A minibinder for an ABC transporter protein from Alteriqipengyuania halimionae

The binder covers a patch of beta strands and an adjoining loop on the target, an ABC transporter protein from Alteriqipengyuania halimionae, of which the sequence here may be one domain. The surface mixes arginines with nonpolar side chains and exposed backbone. All structures are computed, and the effect of each mutation is inferred from the predicted interface rather than measured.

Target sequence: MAAGACAMLLGLAGCISFGDDPPPTLFSLTADNPAPAEAFEGTVENAILVNEPSTSAELAVLRVPVQIDASNVAYVKDAAWVERPSRQFRALLAETLRSRSDRLVFEDDAPTSTGSWTLSGRLNRMGYDAQAQAVIVQYDAISRNGDGPARARRFEARVDGVAPEAESIGPALNQAANDVAGQVTSWMIGG

Starting binder: MEKKYKVKFYDENDELIGTKEVTADEDDLEFVFNPSEFDTPVDRFEIYDEDNLVFELRLKSSQ

A model of the two together, with the target as the first chain:
């Protein structure tokens, strides 16, 4: 009796979407062009290291920022990132680089190596602009290979015509983030 | 349109170790400089358009 009642309650909690407050929509970033599953023939000495970008405070949480106007920021109702936006963006950058490069790509856990090619940066924007009805992703990148010159550049992408709903904002953010990742990859590897 | 910018270089203790003037296209901002020109390791840099900060980045985000 009690065991059956507990199983029914657990089943109802898992099977019934009756609540007035459904779980938030969980946003993730996925690469449009994932790297092949095949082994790469790169070396640690020629590897690319993708560091987690720094962020503004509004991106240091699992909520999705909405720019209401020049002075006001809010968050998308009933939506959250599945993981910190900065870590997801790093993973997207790395996967995009893997798909278009014959080098090994590491995400912060690279072996100690001299001369490694690094990508670092700051994720300035990754959210929804309510007045423009658009998502914007803006990333300031710095690329350096070994002790050579540093190159620093701002990348931005936006998707217009985005309704202020989680179901519209999530895919648009993924599209804009992939656009930025593609721009960064072309800039780093020439191609 | 090309414009002149000032780059300030800082060590890990936030002490200014040097400055450099660079030129970049204000409509397509990209900056190139060599941190190895300094005797002290560069930790981060700031890039200014006159008095306005336009870039601030660390050369290494961890470690």
């Amino acid at each position: 009796m009690a065991a059956g009642a507990c199983a029914m309650l657990l089943g109802l909690a898992g099977c019934i979407s009756f609540g007035d407050d459904p779980p938030p929509t969980l946003f993730s970033l996925t690469a449009d062009n994932p790297a092949p599953a095949e082994a790469f023939e790169g070396t640690v000495e020629n590897a690319i290291l993708v560091n987690e970008p720094s962020t503004s405070a509004e991106l240091a949480v699992l909520r999705v920022p909405v720019q209401i106007d020049a002075s006001n920021v809010a968050y998308v109702k009933d939506a959250a990132w599945v993981e910190r936006p900065s870590r997801q963006f790093r993973a997207l950058l790395a996967e995009t680089l893997r798909s278009r490069s014959d080098r090994l790509v590491f995400e912060d856990d690279a072996p100690t190596s001299t001369g490694s090619w690094t990508l670092s940066g700051r994720l300035n924007r990754m959210g929804y602009d309510a007045q423009a009805q658009a998502v914007i992703v803006q990333y300031d990148a710095i690329s350096r290979n070994g002790d050579g010159p540093a190159r620093a550049r701002r990348f931005e992408a936006r998707v217009d015509g985005v309704a202020p709903e989680a179901e519209s904002i999530g895919p648009a953010l993924n599209q804009a983030a992939n656009d930025v990742a593609g721009q960064v990859t072309s800039w780093m590897i020439g191609g | 349109m090309e414009k002149k910018y000032k780059v300030k270089f800082y060590d890990e203790n936030d002490e200014l170790i040097g400055t450099k003037e660079v030129t970049a296209d204000e409509d397509d901002l990209e900056f190139v400089f060599n941190p190895s020109e300094f005797d002290t390791p560069v930790d981060r840099f700031e890039i200014y358009d006159e008095d306005n900060l336009v870039f601030e980045l660390r050369l290494k985000s961890s470690q």

In the starting model, F31 and F33 in the binder's third strand form backbone hydrogen bonds with target A152 and A150. Just before them, binder D28 and E30 form salt bridges with target R153, and E30 also reaches R151 and W187. Just after them, binder N34, P35 and S36 meet the target between R144 and A150. Binder F45, L57 and L59 gather around target I142, while binder V54 and F55 lie by target R154. Each step mutates the parent sequence, meaning the best design up to that point.

Step 1 makes N34D, and predicted affinity is essentially unchanged. The loop asparagine rests against target P149, whereas the aspartate only grazes that region, and binder S36 loses its hydrogen bond to target R144. The new negative charge is near R144 but forms no salt bridge with it. The mutation is not kept.

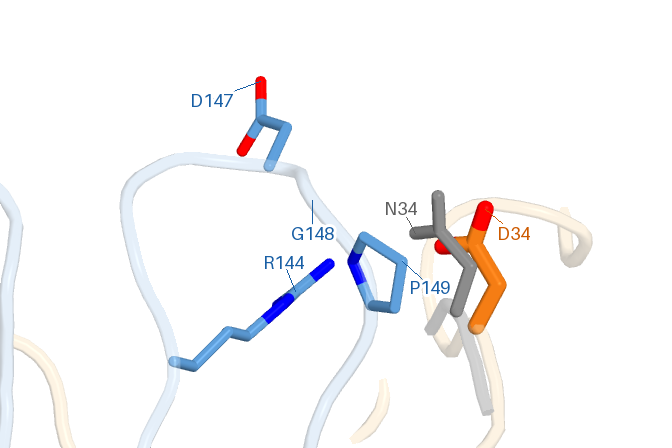
N34D beside target R144, D147, G148 and P149, with the old side chain in gray, the new one in orange and target residues in blue. Dashes in these pictures mark polar contacts in a single prediction; some don't hold up in repeat predictions, and the text doesn't count them.

Step 2, N13D, ranks about level with the parent sequence and is set aside. Neither residue makes a stable contact with the target from this binder loop, which probably explains why the added charge matters little.

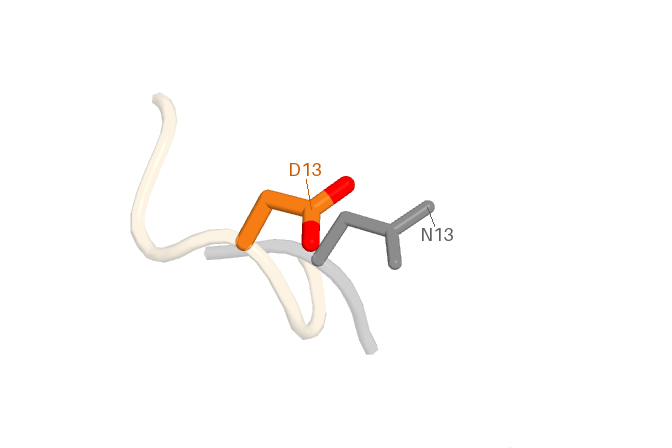
N13D, with no target residue close enough to be drawn.

In step 3, S61L is predicted to be tolerated, without a gain. Near the binder's C terminus, serine brushes target N51 and E52, while leucine settles against target T118. This added packing appears to be worth little, and the serine stays.

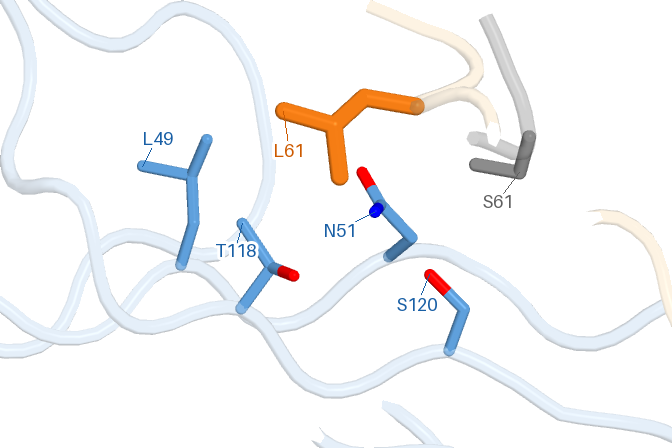
S61L with target L49, N51, T118 and S120, the old binder laid onto the new pose.

Step 4 introduces V32P, and predicted affinity falls. Valine, in the third strand, only skims target P149, A150 and R151, and proline skims P149 alone. Proline has no amide hydrogen and constrains the backbone, so it plausibly distorts the pairing strand. The pose shifts: binder D28 moves its salt bridge from target R153 to R151, binder E30 loses its bridge to R151, and binder L29 pairs with the backbone of target A152. The mutation is dropped.

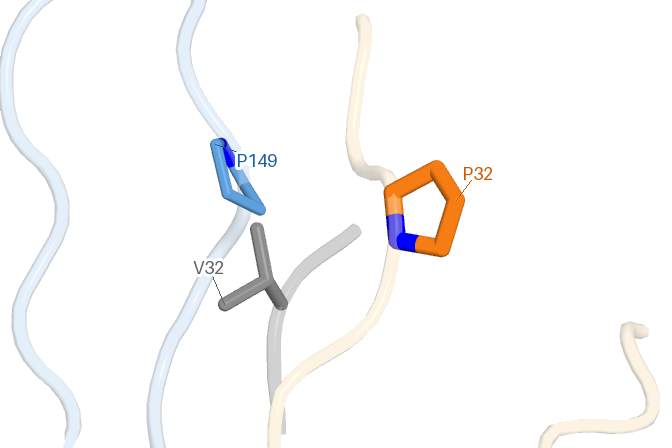
V32P with target P149, the old binder laid onto the new pose.

With V54I in step 5, predicted affinity rises. This fifth-strand residue hydrogen bonds to target R154 through its backbone both before and after, and elsewhere binder E30 stops packing against target R153. The contacts do not explain the gain, though a larger beta-branched side chain might support the binder's own strand. The V54I design becomes the parent sequence.

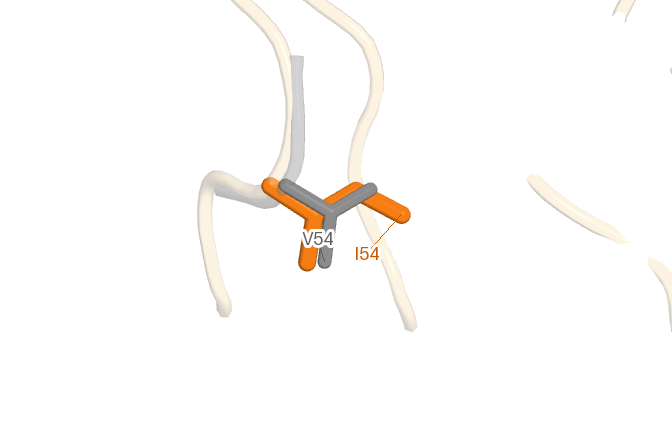
V54I, with no target residue near enough to be shown.

Step 6 makes N34S, and the predicted effect is neutral. In the current parent sequence, the asparagine hydrogen bonds to target R144 and lies against P149. The shorter serine scarcely reaches P149, and binder S36 also loses its bond to R144. As in step 1, these loop contacts seem dispensable. The mutation is not carried forward.

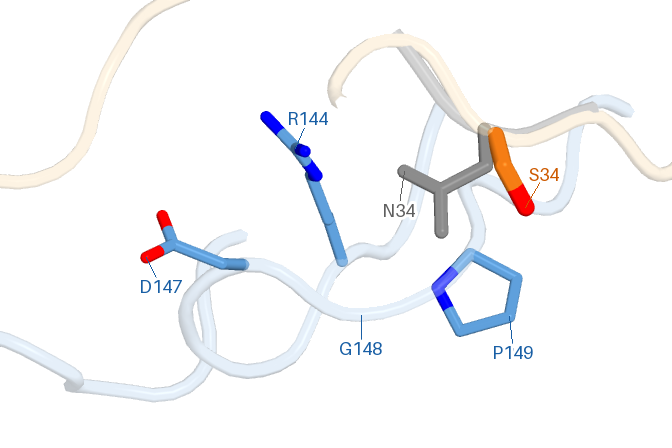
N34S near target R144, D147, G148 and P149.

Step 7 combines E30L with F33Y and ranks far worse. Leucine lies against target R151 but cannot reproduce the glutamate's salt bridges to R151 and R153 or its hydrogen bond to W187. Tyrosine still touches target A150, but the backbone pairing of binder positions 31 and 33 with the target is gone. Either mutation could be responsible on this evidence, and neither is kept.

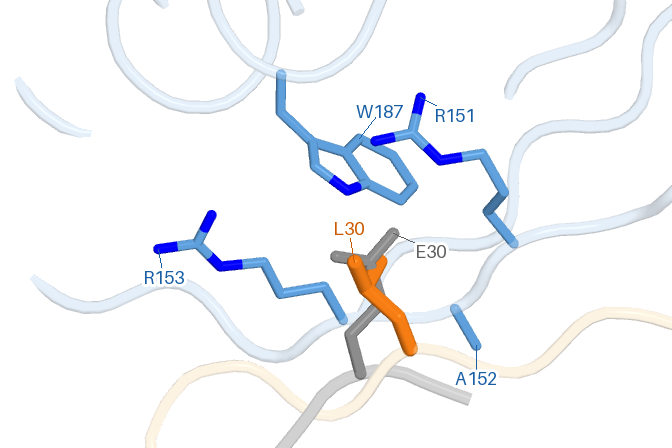
E30L among target R151, A152, R153 and W187.

Step 8 makes F33Y alone, and predicted affinity is much lower. Tyrosine preserves the backbone bond and packing with target A150, but binder S36 loses its hydrogen bonds to target R144 and D147. The added hydroxyl may be poorly accommodated in the nonpolar space near target I142 and A150. F33Y is discarded, and since it could account for step 7 by itself, the cost of E30L remains unknown.

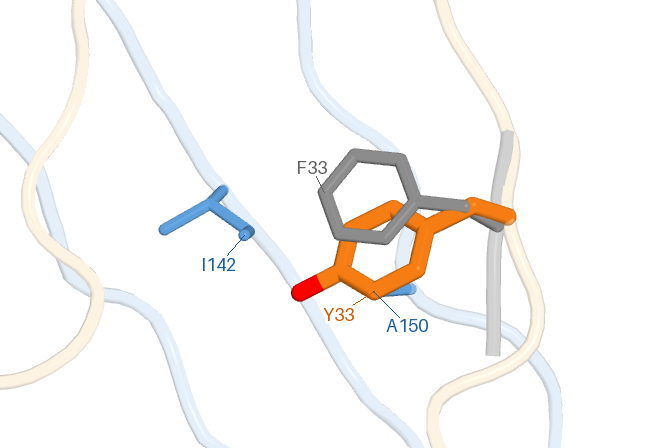
F33Y beside target I142 and A150.

In step 9, F31E and S61G together are predicted to be severely damaging. In the parent sequence, F31 pairs with the backbone of target A152, and S61 has no lasting target contact. The variant cannot be placed reliably on the target, so its contacts cannot be read. A charged residue might unsettle the pairing strand, but that effect is not separated from the glycine's. The pair is dropped.

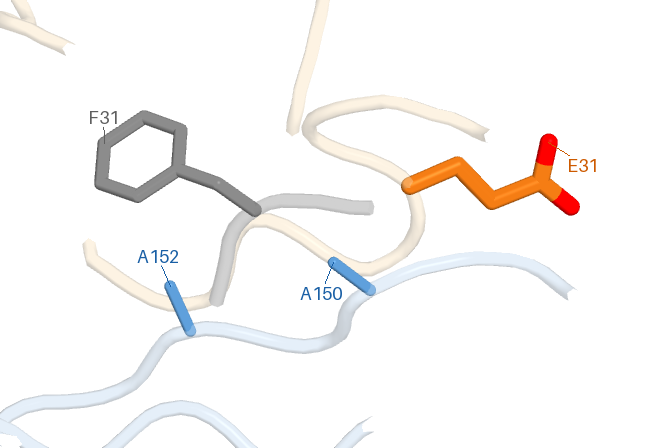
F31E with target A150 and A152, the variant laid onto the earlier design's pose.

Step 10, L29I, has a negative predicted effect. Both side chains make only glancing contact with target R153, so the interface offers no clear explanation. Branching closer to the backbone may suit this loop less well, between binder D28 and E30. Leucine is retained.

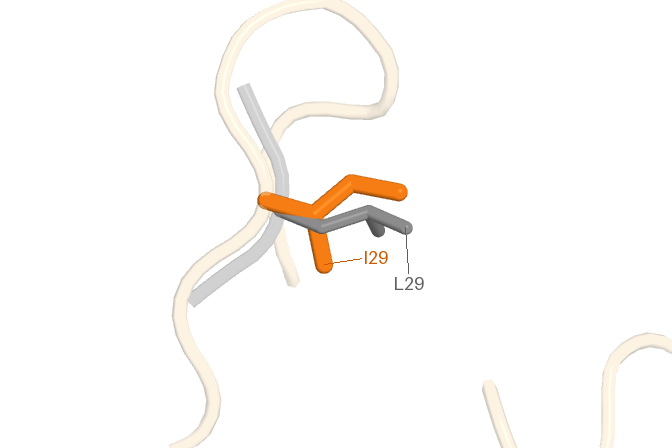
L29I, with no target residue within drawing distance.

Step 11 introduces L57H, and predicted affinity holds about steady. From the fifth strand, leucine covers target G121, R122, D140 and I142, while histidine covers S120, G121 and I142 in a shifted pose. Binder F55 gains contact with I142 as binder L59 loses it. This rearrangement may compensate for the more polar side chain, but the parent sequence stays the same.

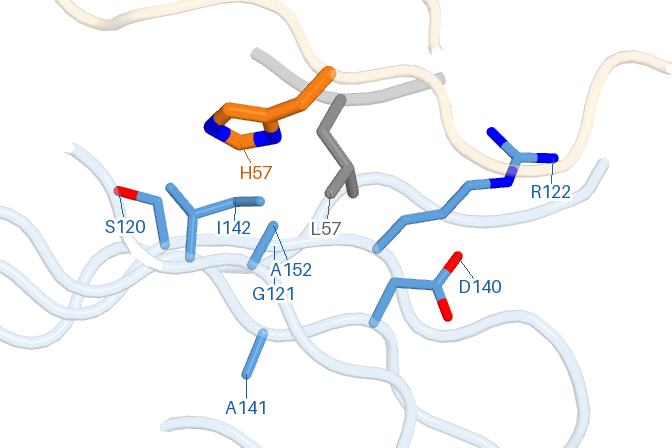
L57H with nearby target residues, including S120, G121, R122, D140 and I142.

Step 12 pairs V32S with S61N, and the design ranks worse. Serine adds a hydrogen bond to the backbone of target A150, which valine hardly contacts, and position 61 remains without a stable partner. Meanwhile, binder S36 loses its bonds to target R144 and D147. Serine favors strands less than valine does, which would fit the proline result, although S61N may contribute. Neither mutation is adopted.

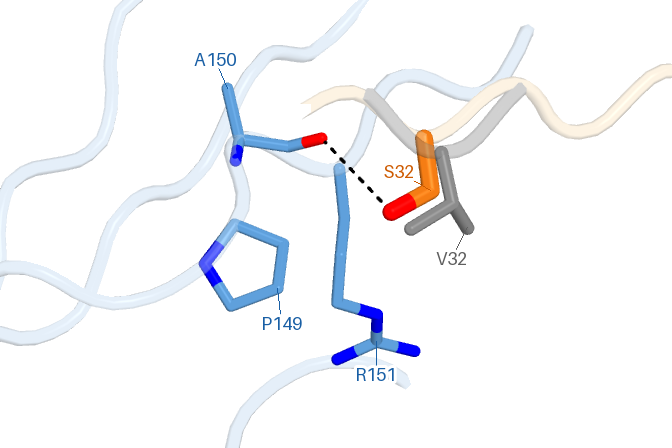
V32S alongside target P149, A150 and R151.

Step 13 makes F55M and E56D, a combination predicted to be advantageous. Both sit in the fifth strand. Methionine lies against target D140, R153 and R154 just as phenylalanine does, and aspartate, like glutamate, only brushes target R122. A flexible side chain may fit among these charged residues more easily than a rigid ring, but the contacts are unchanged and neither mutation is tested alone. Both join V54I in the new parent sequence.

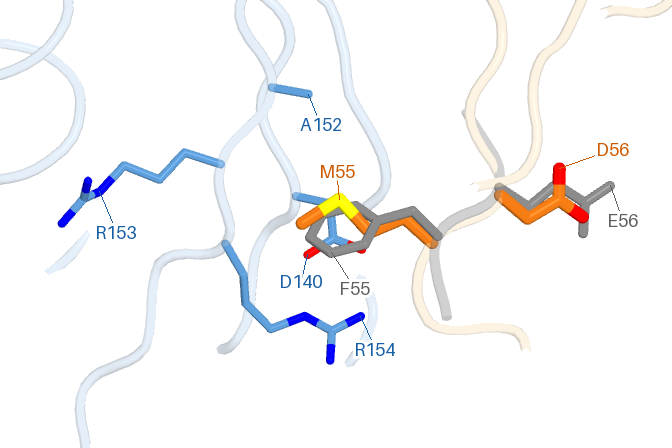
F55M and E56D with target D140, A152, R153 and R154.

In step 14, S36N and R58F leave the ranking about where it was. Asparagine keeps the serine's hydrogen bond to target R144 but not the one to the backbone of D147. Binder position 58 stays at the fringe of target S120 and I142 with either side chain. The binder's tail gains packing against target N51 and S54, perhaps offsetting the contacts lost between binder N34 and target P149 and between binder L57 and target I142. The parent sequence is unchanged.

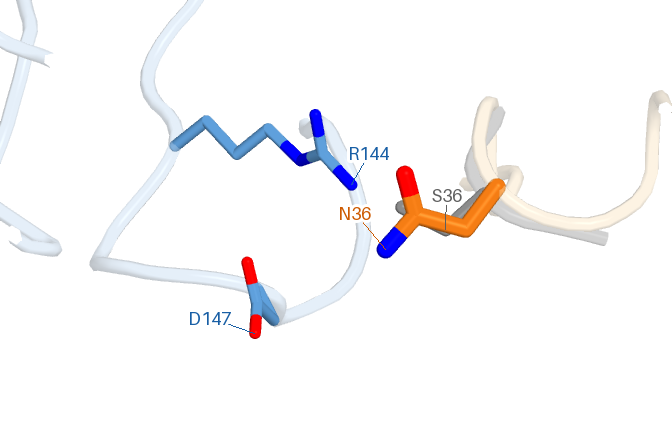
S36N next to target R144 and D147.

Step 15 brings S36V and L57E, and predicted affinity is lower. Valine leans on target D147 but lacks the hydroxyl for serine's hydrogen bonds. Glutamate hydrogen bonds to target S54 and stays against G121 and I142, giving up leucine's packing with R122 and D140. A negative charge beside nonpolar I142 and acidic D140 may be harder to accommodate than histidine, though the valine could share the cost. Both are left behind.

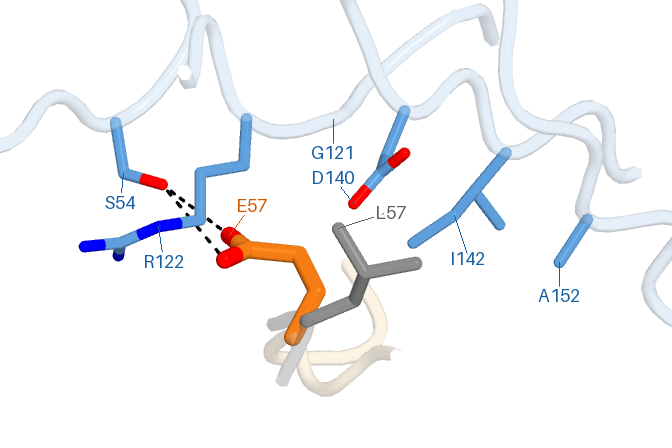
L57E with target S54, G121, R122, D140, I142 and A152.

Step 16 combines F31L and L59A, which are predicted to be tolerated, with no clear change. Leucine maintains the backbone bond to target A152. Binder L59 only grazes target I142 and R144 in this parent sequence, and alanine is similarly marginal near S120. Binder F33 gains packing against target I142, while binder L57 loses it with R122. The preserved strand pairing may explain the tolerance, and the pair is not kept.

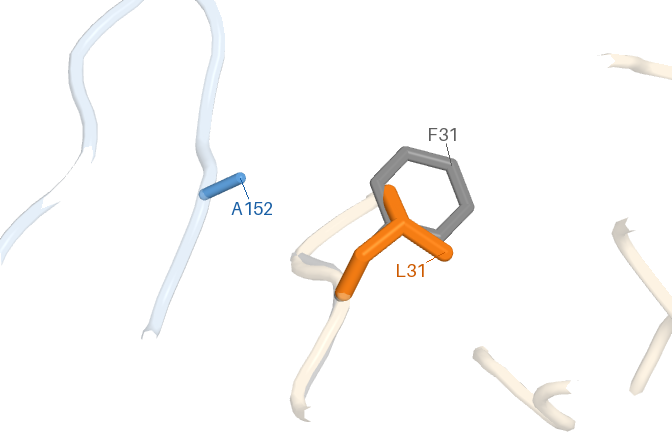
F31L beside target A152.

The best design overall comes from step 13. It carries V54I, F55M and E56D, ranks better than the start and has a confidently predicted interface.

Final binder: MEKKYKVKFYDENDELIGTKEVTADEDDLEFVFNPSEFDTPVDRFEIYDEDNLIMDLRLKSSQ

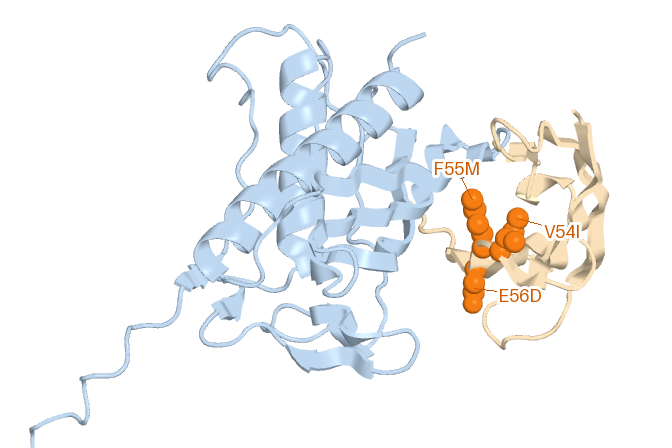
The final complex, with the target in pale blue, the binder in pale orange and the side chains that differ from the start as orange spheres.

The predictions favor a binder whose third strand pairs with the backbone of target A150 and A152. Binder position 33 prefers phenylalanine, as even an added hydroxyl is predicted to be very damaging. Position 31 accepts nonpolar phenylalanine or leucine, and V32 and L29 are worth preserving despite their slight target contact. Acidic D28 and E30 complement the target's R151 and R153 patch in the model, although their contribution is not isolated. On the fifth strand, the favored combination is isoleucine at 54, with its backbone bonded to target R154, methionine at 55 and aspartate at 56. Binder F45 and L57 cover target I142, and histidine is tolerated at 57.

The changes to avoid, on these predictions, are tyrosine at binder position 33, proline at 32 and isoleucine at 29. Glutamate at 31 or 57, serine at 32 and valine at 36 are suspect, with the caveat that each appears only alongside another mutation. Binder positions 13, 34 and 61 accept the single substitutions tried, and extra contacts from the tail bring no predicted benefit.